The target was a DUF1842 domain-containing protein from Planctomycetia.

Target sequence: MIKDLEKLLTGAKMTGQFTVTGKADKPPAKEEYTITLAQKIPEGDLWLIKANIKYGNTDKTFPIPLEIKWAGDTPVITLTNLSIPGLGTFSSRVVIYEGRYAGTWQHDKVGGHLFGTIERAEDSKKEEKK

Starting nanobody (both chains are numbered sequentially, with no antibody scheme): DVQLVESGGGLVQAGGSLRVSCAASGRTFIILLMGWFRQAPGKEREFVAAIFWLVGDTYYADSVKGRFTISRDSAKNTVYLQMNSLKPEDTAVYYCAAVVFRSDSSGDSRKFKIYWGQGTQVTVSS

Co-folded model of the target and the binder:
Amino acid sequence: MIKDLEKLLTGAKMTGQFTVTGKADKPPAKEEYTITLAQKIPEGDLWLIKANIKYGNTDKTFPIPLEIKWAGDTPVITLTNLSIPGLGTFSSRVVIYEGRYAGTWQHDKVGGHLFGTIERAEDSKKEEKK
Amino acid sequence: DVQLVESGGGLVQAGGSLRVSCAASGRTFIILLMGWFRQAPGKEREFVAAIFWLVGDTYYADSVKGRFTISRDSAKNTVYLQMNSLKPEDTAVYYCAAVVFRSDSSGDSRKFKIYWGQGTQVTVSS
Repeated sequence: MIKDLEKLLTGAKMTGQFTVTGKADKPPAKEEYTITLAQKIPEGDLWLIKANIKYGNTDKTFPIPLEIKWAGDTPVITLTNLSIPGLGTFSSRVVIYEGRYAGTWQHDKVGGHLFGTIERAEDSKKEEKK
Repeated sequence: DVQLVESGGGLVQAGGSLRVSCAASGRTFIILLMGWFRQAPGKEREFVAAIFWLVGDTYYADSVKGRFTISRDSAKNTVYLQMNSLKPEDTAVYYCAAVVFRSDSSGDSRKFKIYWGQGTQVTVSS
């Protein structure tokens, strides 16, 4: 499970949308994550996800520490009250299954949902097999 | 249970160089991120530089890019800030910060924690 998840996420592109709770009259905004490293850390359920994050005018690369919990064979990204000085406090729950992700995000008192697809770099390549 | 001790501050002429350091005490946690913030009199505390401990990636405020270098010594749990081409506007108290992870903390909300040092004064004379 851990090795398979490291393989799935490393090199993957997550493309989707997010919403803001209480702003139902606004369309979901686009988001994109390009993951260059997904690594299990040998402390508890800790992982390091290095990702380029794009939404709106933001285009930034961060190594993101977070936990991944398991509902049976299904990974759930779990981030609870990660406080970064100057940026605020972040929480999230994201289920990953069969090439899709869906979950919640929270930044201080603002939150919402996010969802989209996961595409490995290798899976996005078309091989001409004749 | 984590203590951050800064050192290396002082008085330096404009154009000069100075290195500050910050040592973290503790063996029951994983350092995720260490960095430097600064606060000049009458101004808000501002980000200077950070290093992500496990991968070594570094980040800088635009005002210090090309002049300041953050580095780490993982064996000593110590972060350094090399400050070159110093300007009077770099005068501030420089604070060390660390974000750590502890899997044995009660409740999910206490697994990530921020610690701050007491600060070290850097004064750049014109």

All structures and binding outcomes described here came from computation, and none was measured.

The first mutant combined Leu32→Phe in CDR1 with Phe101→Tyr in CDR3, and predicted binding was reduced. Leu32 had rested on the target's Pro65, and the larger Phe reached Pro63 as well. Tyr101 kept the old ring's contacts with the target's Glu43, Leu46 and Glu67, and its hydroxyl added a hydrogen bond to Glu67. These added contacts did not explain the loss, which could not be assigned to either substitution. The starting sequence remained the working design.

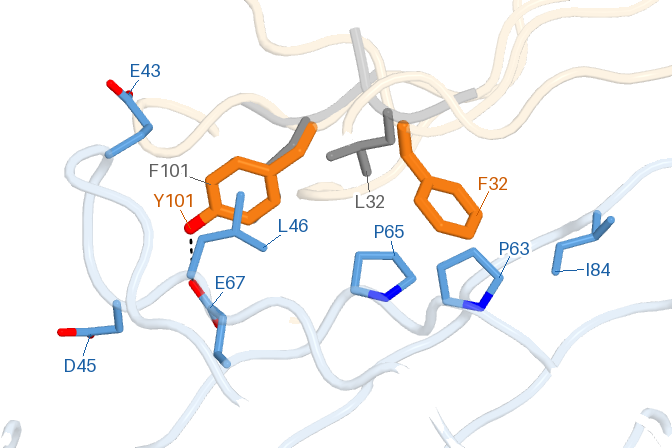
Phe101→Tyr and Leu32→Phe near the target's Leu46, Pro63, Pro65 and Glu67, with old side chains gray, new ones orange and target residues blue. Dashes in these pictures mark polar contacts in a single prediction; the text goes by what most predictions agree on, which may be fewer bonds.

Leu32→Phe was next paired with Phe112→Leu in CDR3, and this mutant scored far below the working design. Phe112 had lain against a hydrophobic patch formed by the target's Leu46, Pro65, Leu79 and Leu82. The mutant could not be placed reliably on the target, so there were no new contacts to compare. Both losing mutants so far contained Phe32, which cast suspicion on it without proving anything.

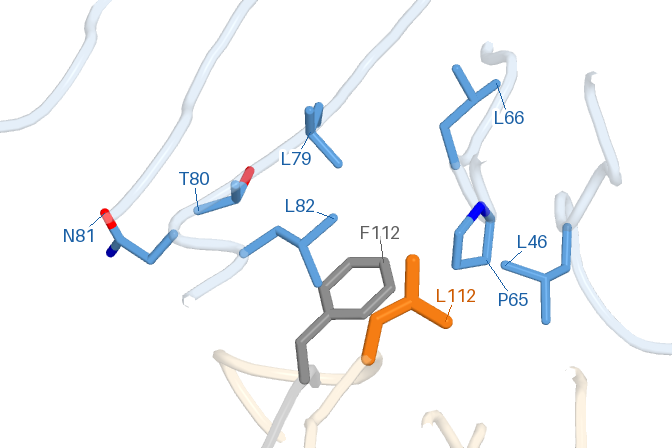
Phe112→Leu with the target's Leu46, Pro65, Leu79 and Leu82.

Val99→Ala, alone in CDR3, was expected to reduce affinity sharply. Val99 had only grazed the target's Leu82, Ser83 and Pro85, yet with Ala no dependable binding mode emerged. Such light contacts hardly accounted for so large an effect. The branched side chain may have supported the base of CDR3, holding other residues in position.

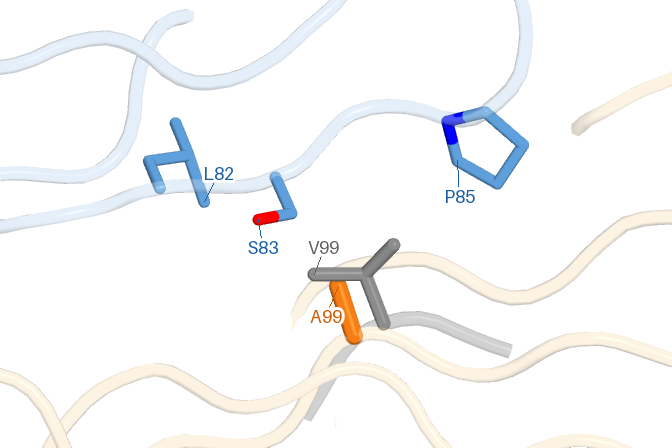
Val99→Ala beside the target's Leu82, Ser83 and Pro85.

With Phe101→Arg and Asp108→Tyr, both in CDR3, the modelled interaction became much weaker. Phe101 had sat against the target's Glu43, Leu46 and Glu67, while Asp108 had touched Thr80 and formed a salt bridge with Arg93, close to the like charge of Glu67. Arg might have seemed a good partner for the glutamates, but the mutant's placement was uncertain. It gave up both an aromatic ring and a salt bridge, and either loss could have mattered.

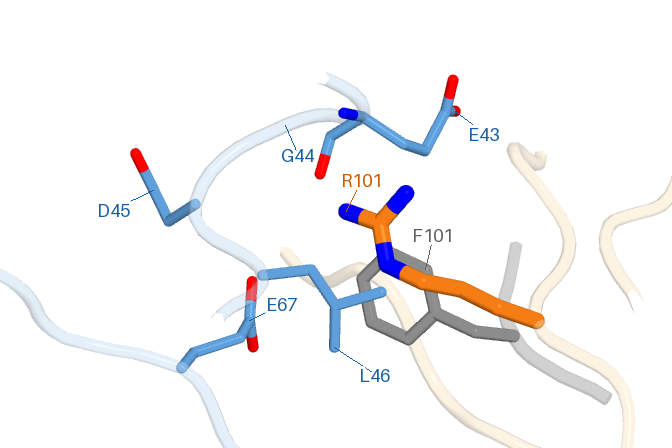
Phe101→Arg, laid onto the earlier design's pose, with the target's Glu43, Leu46 and Glu67.

Gly56→Pro in CDR2 together with Phe101→Tyr improved predicted binding. Tyr101 preserved the ring's contacts with the target's Glu43, Leu46 and Glu67, and made hydrogen bonds to Glu67 and the backbone of Asp45. A ring with a polar tip plausibly suited this site, where a leucine lay among acidic residues. Neither Gly nor Pro at position 56 contacted the target consistently, although Pro may have stiffened CDR2. The credit could not be divided, and both substitutions entered the working design.

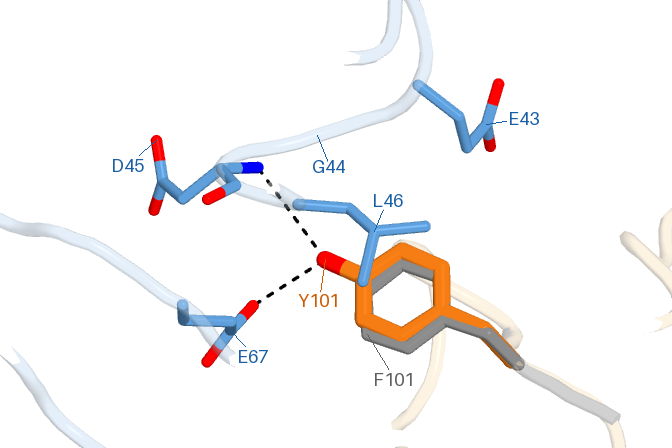
Phe101→Tyr with the target's Glu43, Asp45, Leu46 and Glu67.

The adjacent CDR3 substitutions Lys111→Arg and Phe112→Arg were expected to hurt considerably. Lys111 had formed a salt bridge with the target's Glu67, despite the nearby positive charge of Lys69, whereas Arg111 made no lasting contact. Arg112 hydrogen-bonded to the backbone of the target's Pro65 and Thr80 and still touched Leu82, but lost the contacts Phe had made with Leu46 and Leu79. The missing salt bridge or a bulky charge beside leucines could each have been responsible. The working design was unchanged.

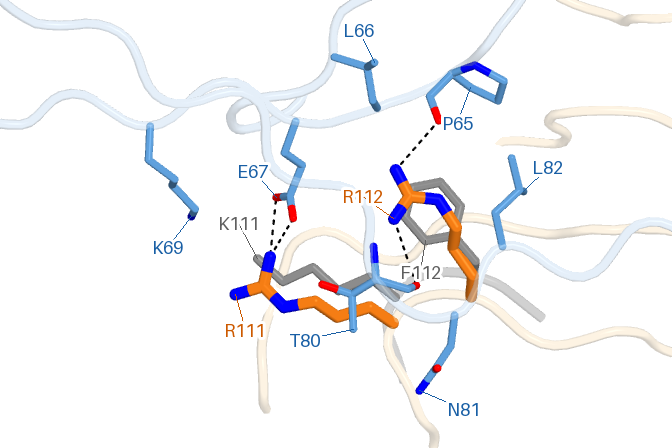
Phe112→Arg and Lys111→Arg with the target's Pro65, Glu67, Lys69, Thr80 and Leu82.

Tyr101→Leu, tested alone, greatly reduced predicted binding. The model no longer settled on a clear arrangement of the complex. Leu was hydrophobic, but had neither the flat face that Tyr laid against the target's Glu43, Leu46 and Glu67 nor a hydroxyl for Glu67 and the Asp45 backbone. Since Phe had also supported binding in the model, the ring itself was probably important.

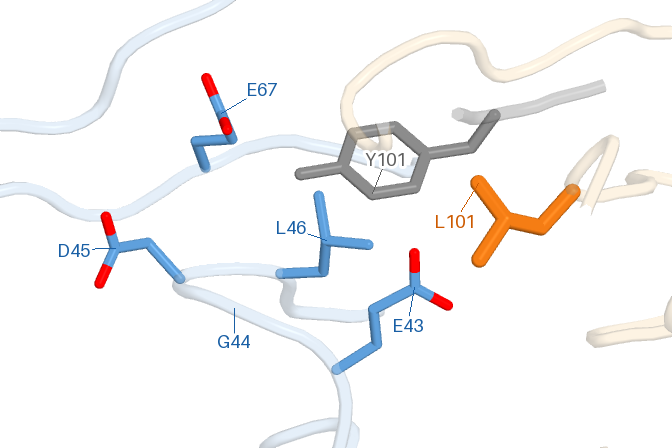
Tyr101→Leu with the target's Glu43, Asp45, Leu46 and Glu67.

The CDR2 mutant Tyr59→Ser scored below the working design. Tyr59 had hydrogen-bonded to the backbone of the target's Thr61, while the short Ser only brushed Lys50, Thr61 and Pro63. The nanobody also shifted. Its Leu32 moved from the target's Pro65 to Ile41, its Leu33 met Pro63, and its Arg45 replaced its Phe37 against Pro85; the binder's Ile30 lost the target's Glu43. A hydroxyl apparently was not enough without the reach and bulk of the ring.

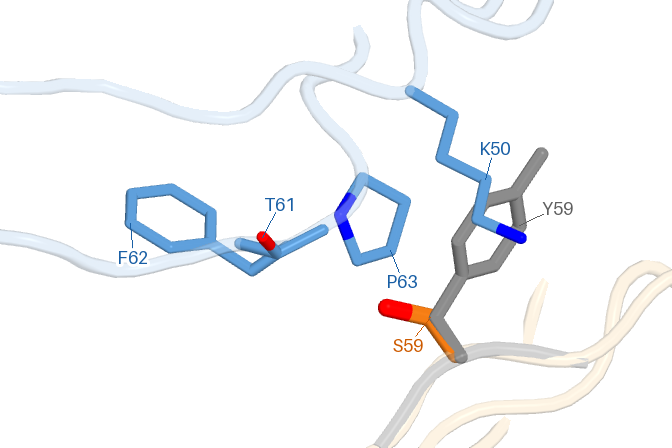
Tyr59→Ser, with the old binder laid onto the new pose, near the target's Lys50, Thr61 and Pro63.

Combining Leu32→Asn with Asp57→Phe in CDR2 made the modelled interaction far weaker. Leu32 had covered the target's Pro65, and Asp57 had formed a salt bridge with Lys50 while touching Pro63. No trustworthy complex was obtained for the mutant. Putting a polar group at a hydrophobic contact and removing a charge partner were both plausible causes, and they could not be separated.

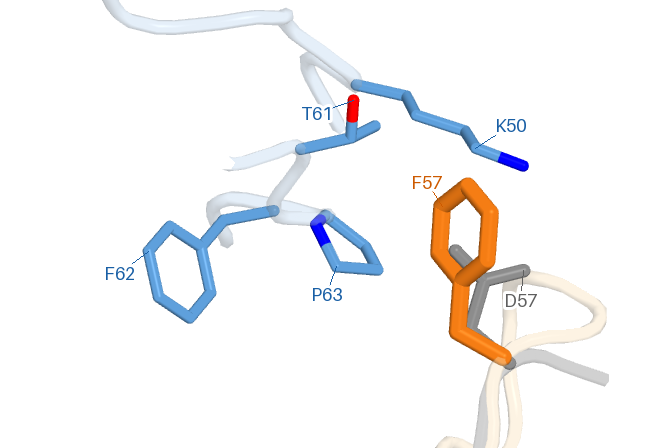
Asp57→Phe, laid onto the earlier design's pose, with the target's Lys50 and Pro63.

Phe52→Ile in CDR2 and Ser109→Asn in CDR3 were together expected to lower affinity markedly. Phe52 had rested on the target's Pro63, while Ser109 had no regular partner on the target. The mutant's position was left unresolved. Aromatic faces stack well on proline, making the lost ring the likelier cause, though an effect of Asn109 on loop shape was not excluded.

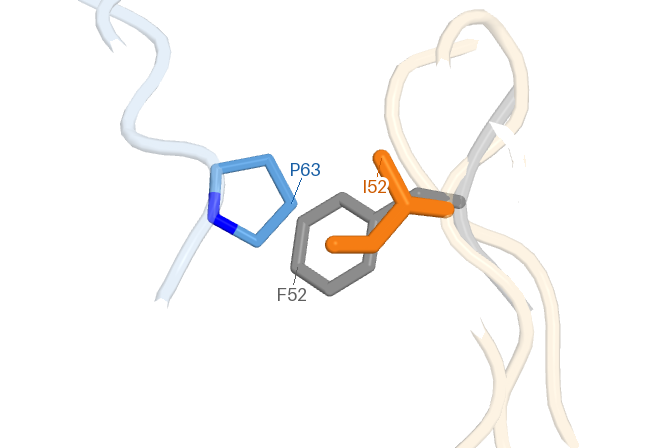
Phe52→Ile, laid onto the earlier design's pose, with the target's Pro63.

Asp108→Glu left predicted binding essentially unchanged. In the working design, Asp108 made only a faint contact with the target's Lys69. The longer Glu formed a salt bridge with that lysine and touched Thr80, but also came close to the target's Glu67. Attraction and repulsion may have cancelled, and the substitution was not adopted at this point.

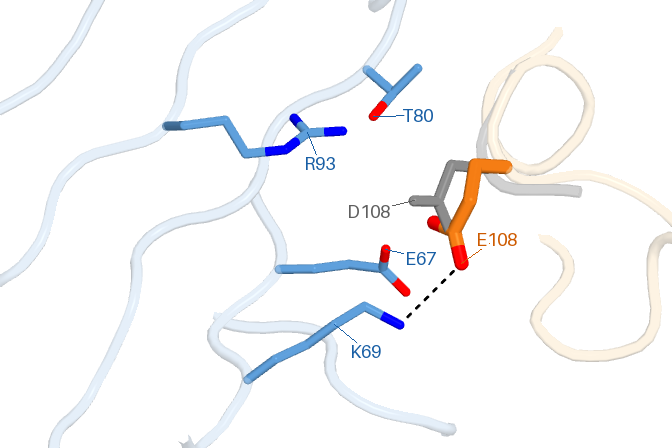
Asp108→Glu among the target's Glu67, Lys69, Thr80 and Arg93.

Ser103→Asn in CDR3 scored about level with the working design. Ser103 had touched and hydrogen-bonded to the target's Glu43, whereas Asn lay against the neighbouring Gly44. That hydrogen bond to a target loop therefore seemed to be worth little, or to be easily offset. Ser was retained.

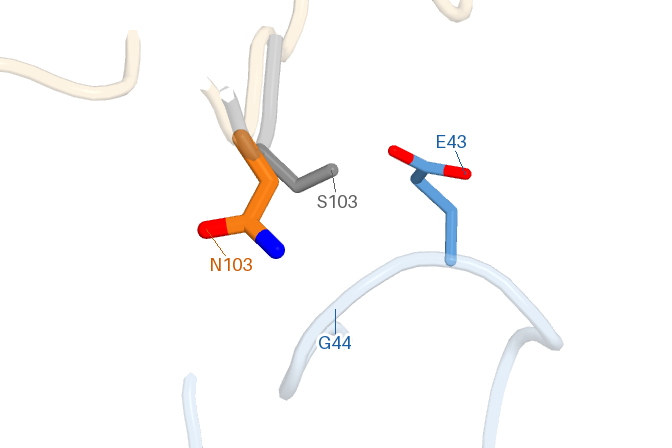
Ser103→Asn beside the target's Glu43 and Gly44.

Leu32→Phe was then tested alone, and predicted binding fell steeply. Phe kept the contact with the target's Pro65 and added one with Leu46, so the contacts did not explain the result. The rigid ring may have fitted poorly between the two proteins. This isolated loss made Phe32 a likely contributor to the results of the first two mutants, and Leu stayed.

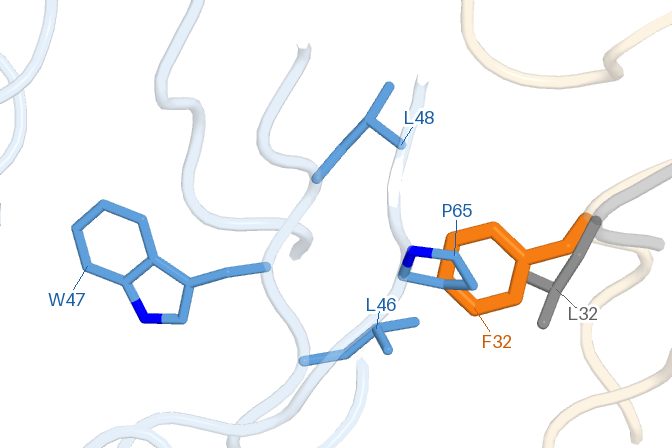
Leu32→Phe with the target's Leu46, Leu48 and Pro65.

Phe112→Asn was expected to enhance affinity. Phe had contacted the target's Leu46, Leu79 and Leu82; Asn kept only Leu82 and hydrogen-bonded to the backbone of Thr80. The nanobody repositioned, bringing its Leu32 onto the target's Leu46 and its framework Phe47 onto Pro85 and Gly86. Its Ile114 and Trp116 left Pro85, and its Tyr59 lost the bond to the Thr61 backbone.

A small, neutral amide may have permitted a better overall fit while satisfying a backbone group. Arg112 had also bonded to the target's Thr80, but it was large and charged, and like Leu112 it had been tested only alongside another substitution. Asn112 joined the working design.

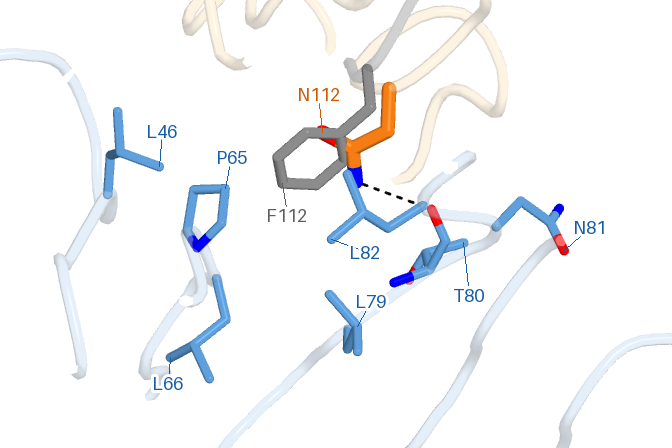
Phe112→Asn with the target's Leu46, Leu79, Thr80 and Leu82.

The CDR2 pair Phe52→Arg and Tyr59→Pro was expected to hurt badly. In the shifted complex, Phe52 lay against the target's Phe62 and Pro63, while Tyr59 touched Pro85 and Leu87 and hydrogen-bonded to the Pro85 backbone. The mutant could not be positioned with any certainty. It removed both rings from largely hydrophobic surfaces, and Pro may also have distorted the binder's backbone. The result agreed with the earlier losses at these positions without isolating either.

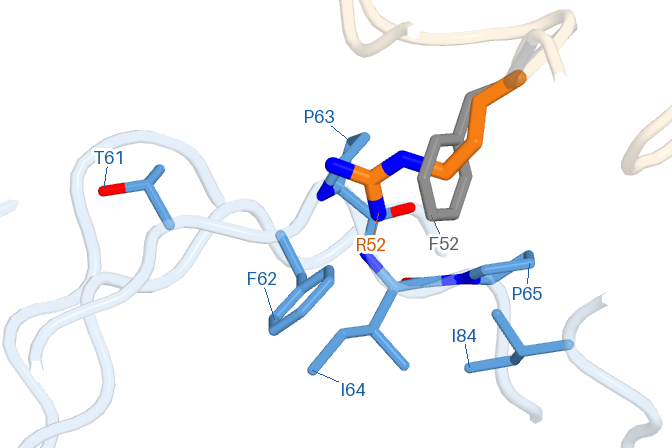
Phe52→Arg, laid onto the earlier design's pose, with the target's Phe62, Pro63 and Pro65.

With Leu33→Ile in CDR1 and Asp108→Glu, the modelled interaction grew stronger. Leu33 had touched the target's Pro85, and Ile extended this to Ile84, although the binder's Ala50 lost its contact with Pro85. Asp108 had no persistent contact by now, and Glu108 merely approached the like-charged Glu67 of the target. A better fit of the branched Ile was the more plausible explanation, but Ile33 was never tested alone, and Glu108 had been neutral only in an earlier design. Both were carried into the working design.

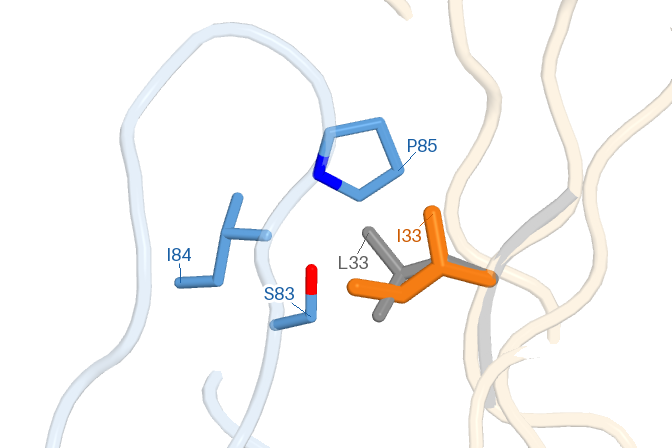
Leu33→Ile with the target's Ser83, Ile84 and Pro85.

Leu54→Ile in CDR2 with Tyr101→Ala scored far below the working design. Ile54 touched the target's Ile41 and Leu48 just as Leu had. Ala101 kept only a glancing contact with Leu46, giving up Glu43, Glu67 and the Asp45 backbone. The binder's Leu32 also lost the target's Leu46, and its Ser103 lost Glu43. Given the earlier result with Leu101, removal of the ring was the probable cause, and the mutant was set aside.

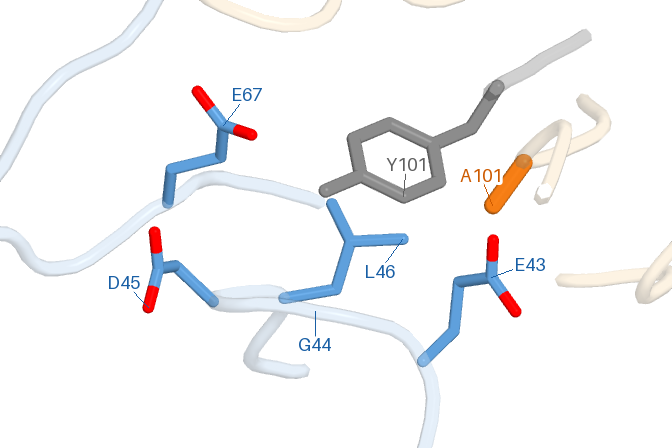
Tyr101→Ala with the target's Glu43, Asp45, Leu46 and Glu67.

The best design overall carried Leu33→Ile, Gly56→Pro, Phe101→Tyr, Asp108→Glu and Phe112→Asn. Its predicted binding was far better than that of the starting nanobody, and its interface was modelled with confidence.

Final sequence: DVQLVESGGGLVQAGGSLRVSCAASGRTFIILIMGWFRQAPGKEREFVAAIFWLVPDTYYADSVKGRFTISRDSAKNTVYLQMNSLKPEDTAVYYCAAVVYRSDSSGESRKNKIYWGQGTQVTVSS

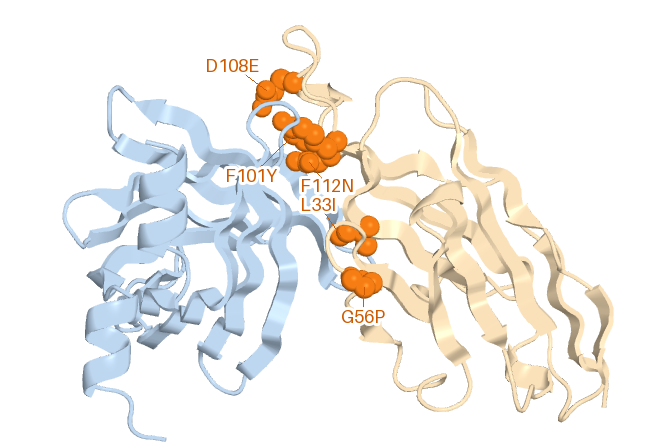
The whole final complex, with the target pale blue, the binder pale orange and the side chains that differ from the start shown as orange spheres.

The predictions favored a binder that covered the target's exposed prolines and leucines and met the charges at their edges. The clearest preference was for an aromatic ring at binder position 101, against the target's Glu43, Leu46 and Glu67, with Tyr adding hydrogen bonds. Leu suited position 32, over the target's Leu46 and Pro65, and a small, neutral Asn suited position 112, beside the Thr80 backbone and Leu82. The target's Ile84–Leu87 stretch was covered by the binder's Ile33, Phe37, Phe47, Tyr59 and Val99. The binder's Phe52, Leu54 and Val55 covered the target's Ile41, Leu48, Phe62 and Pro63, while its Asp57 and Lys111 paired with the target's Lys50 and Glu67, although none of these residues was tested alone.

The predictions tolerated Asn at binder position 103 and either acidic residue at 108. They disfavored Phe at 32, trimming Val99 or Tyr59, and every non-aromatic residue tried at 101. Paired substitutions also gave reason for caution about losing the ring at 52 or either salt bridge. Extra contacts alone were a poor guide, since Phe32 added them and weakened predicted binding, while Asn112 gave some up and strengthened it.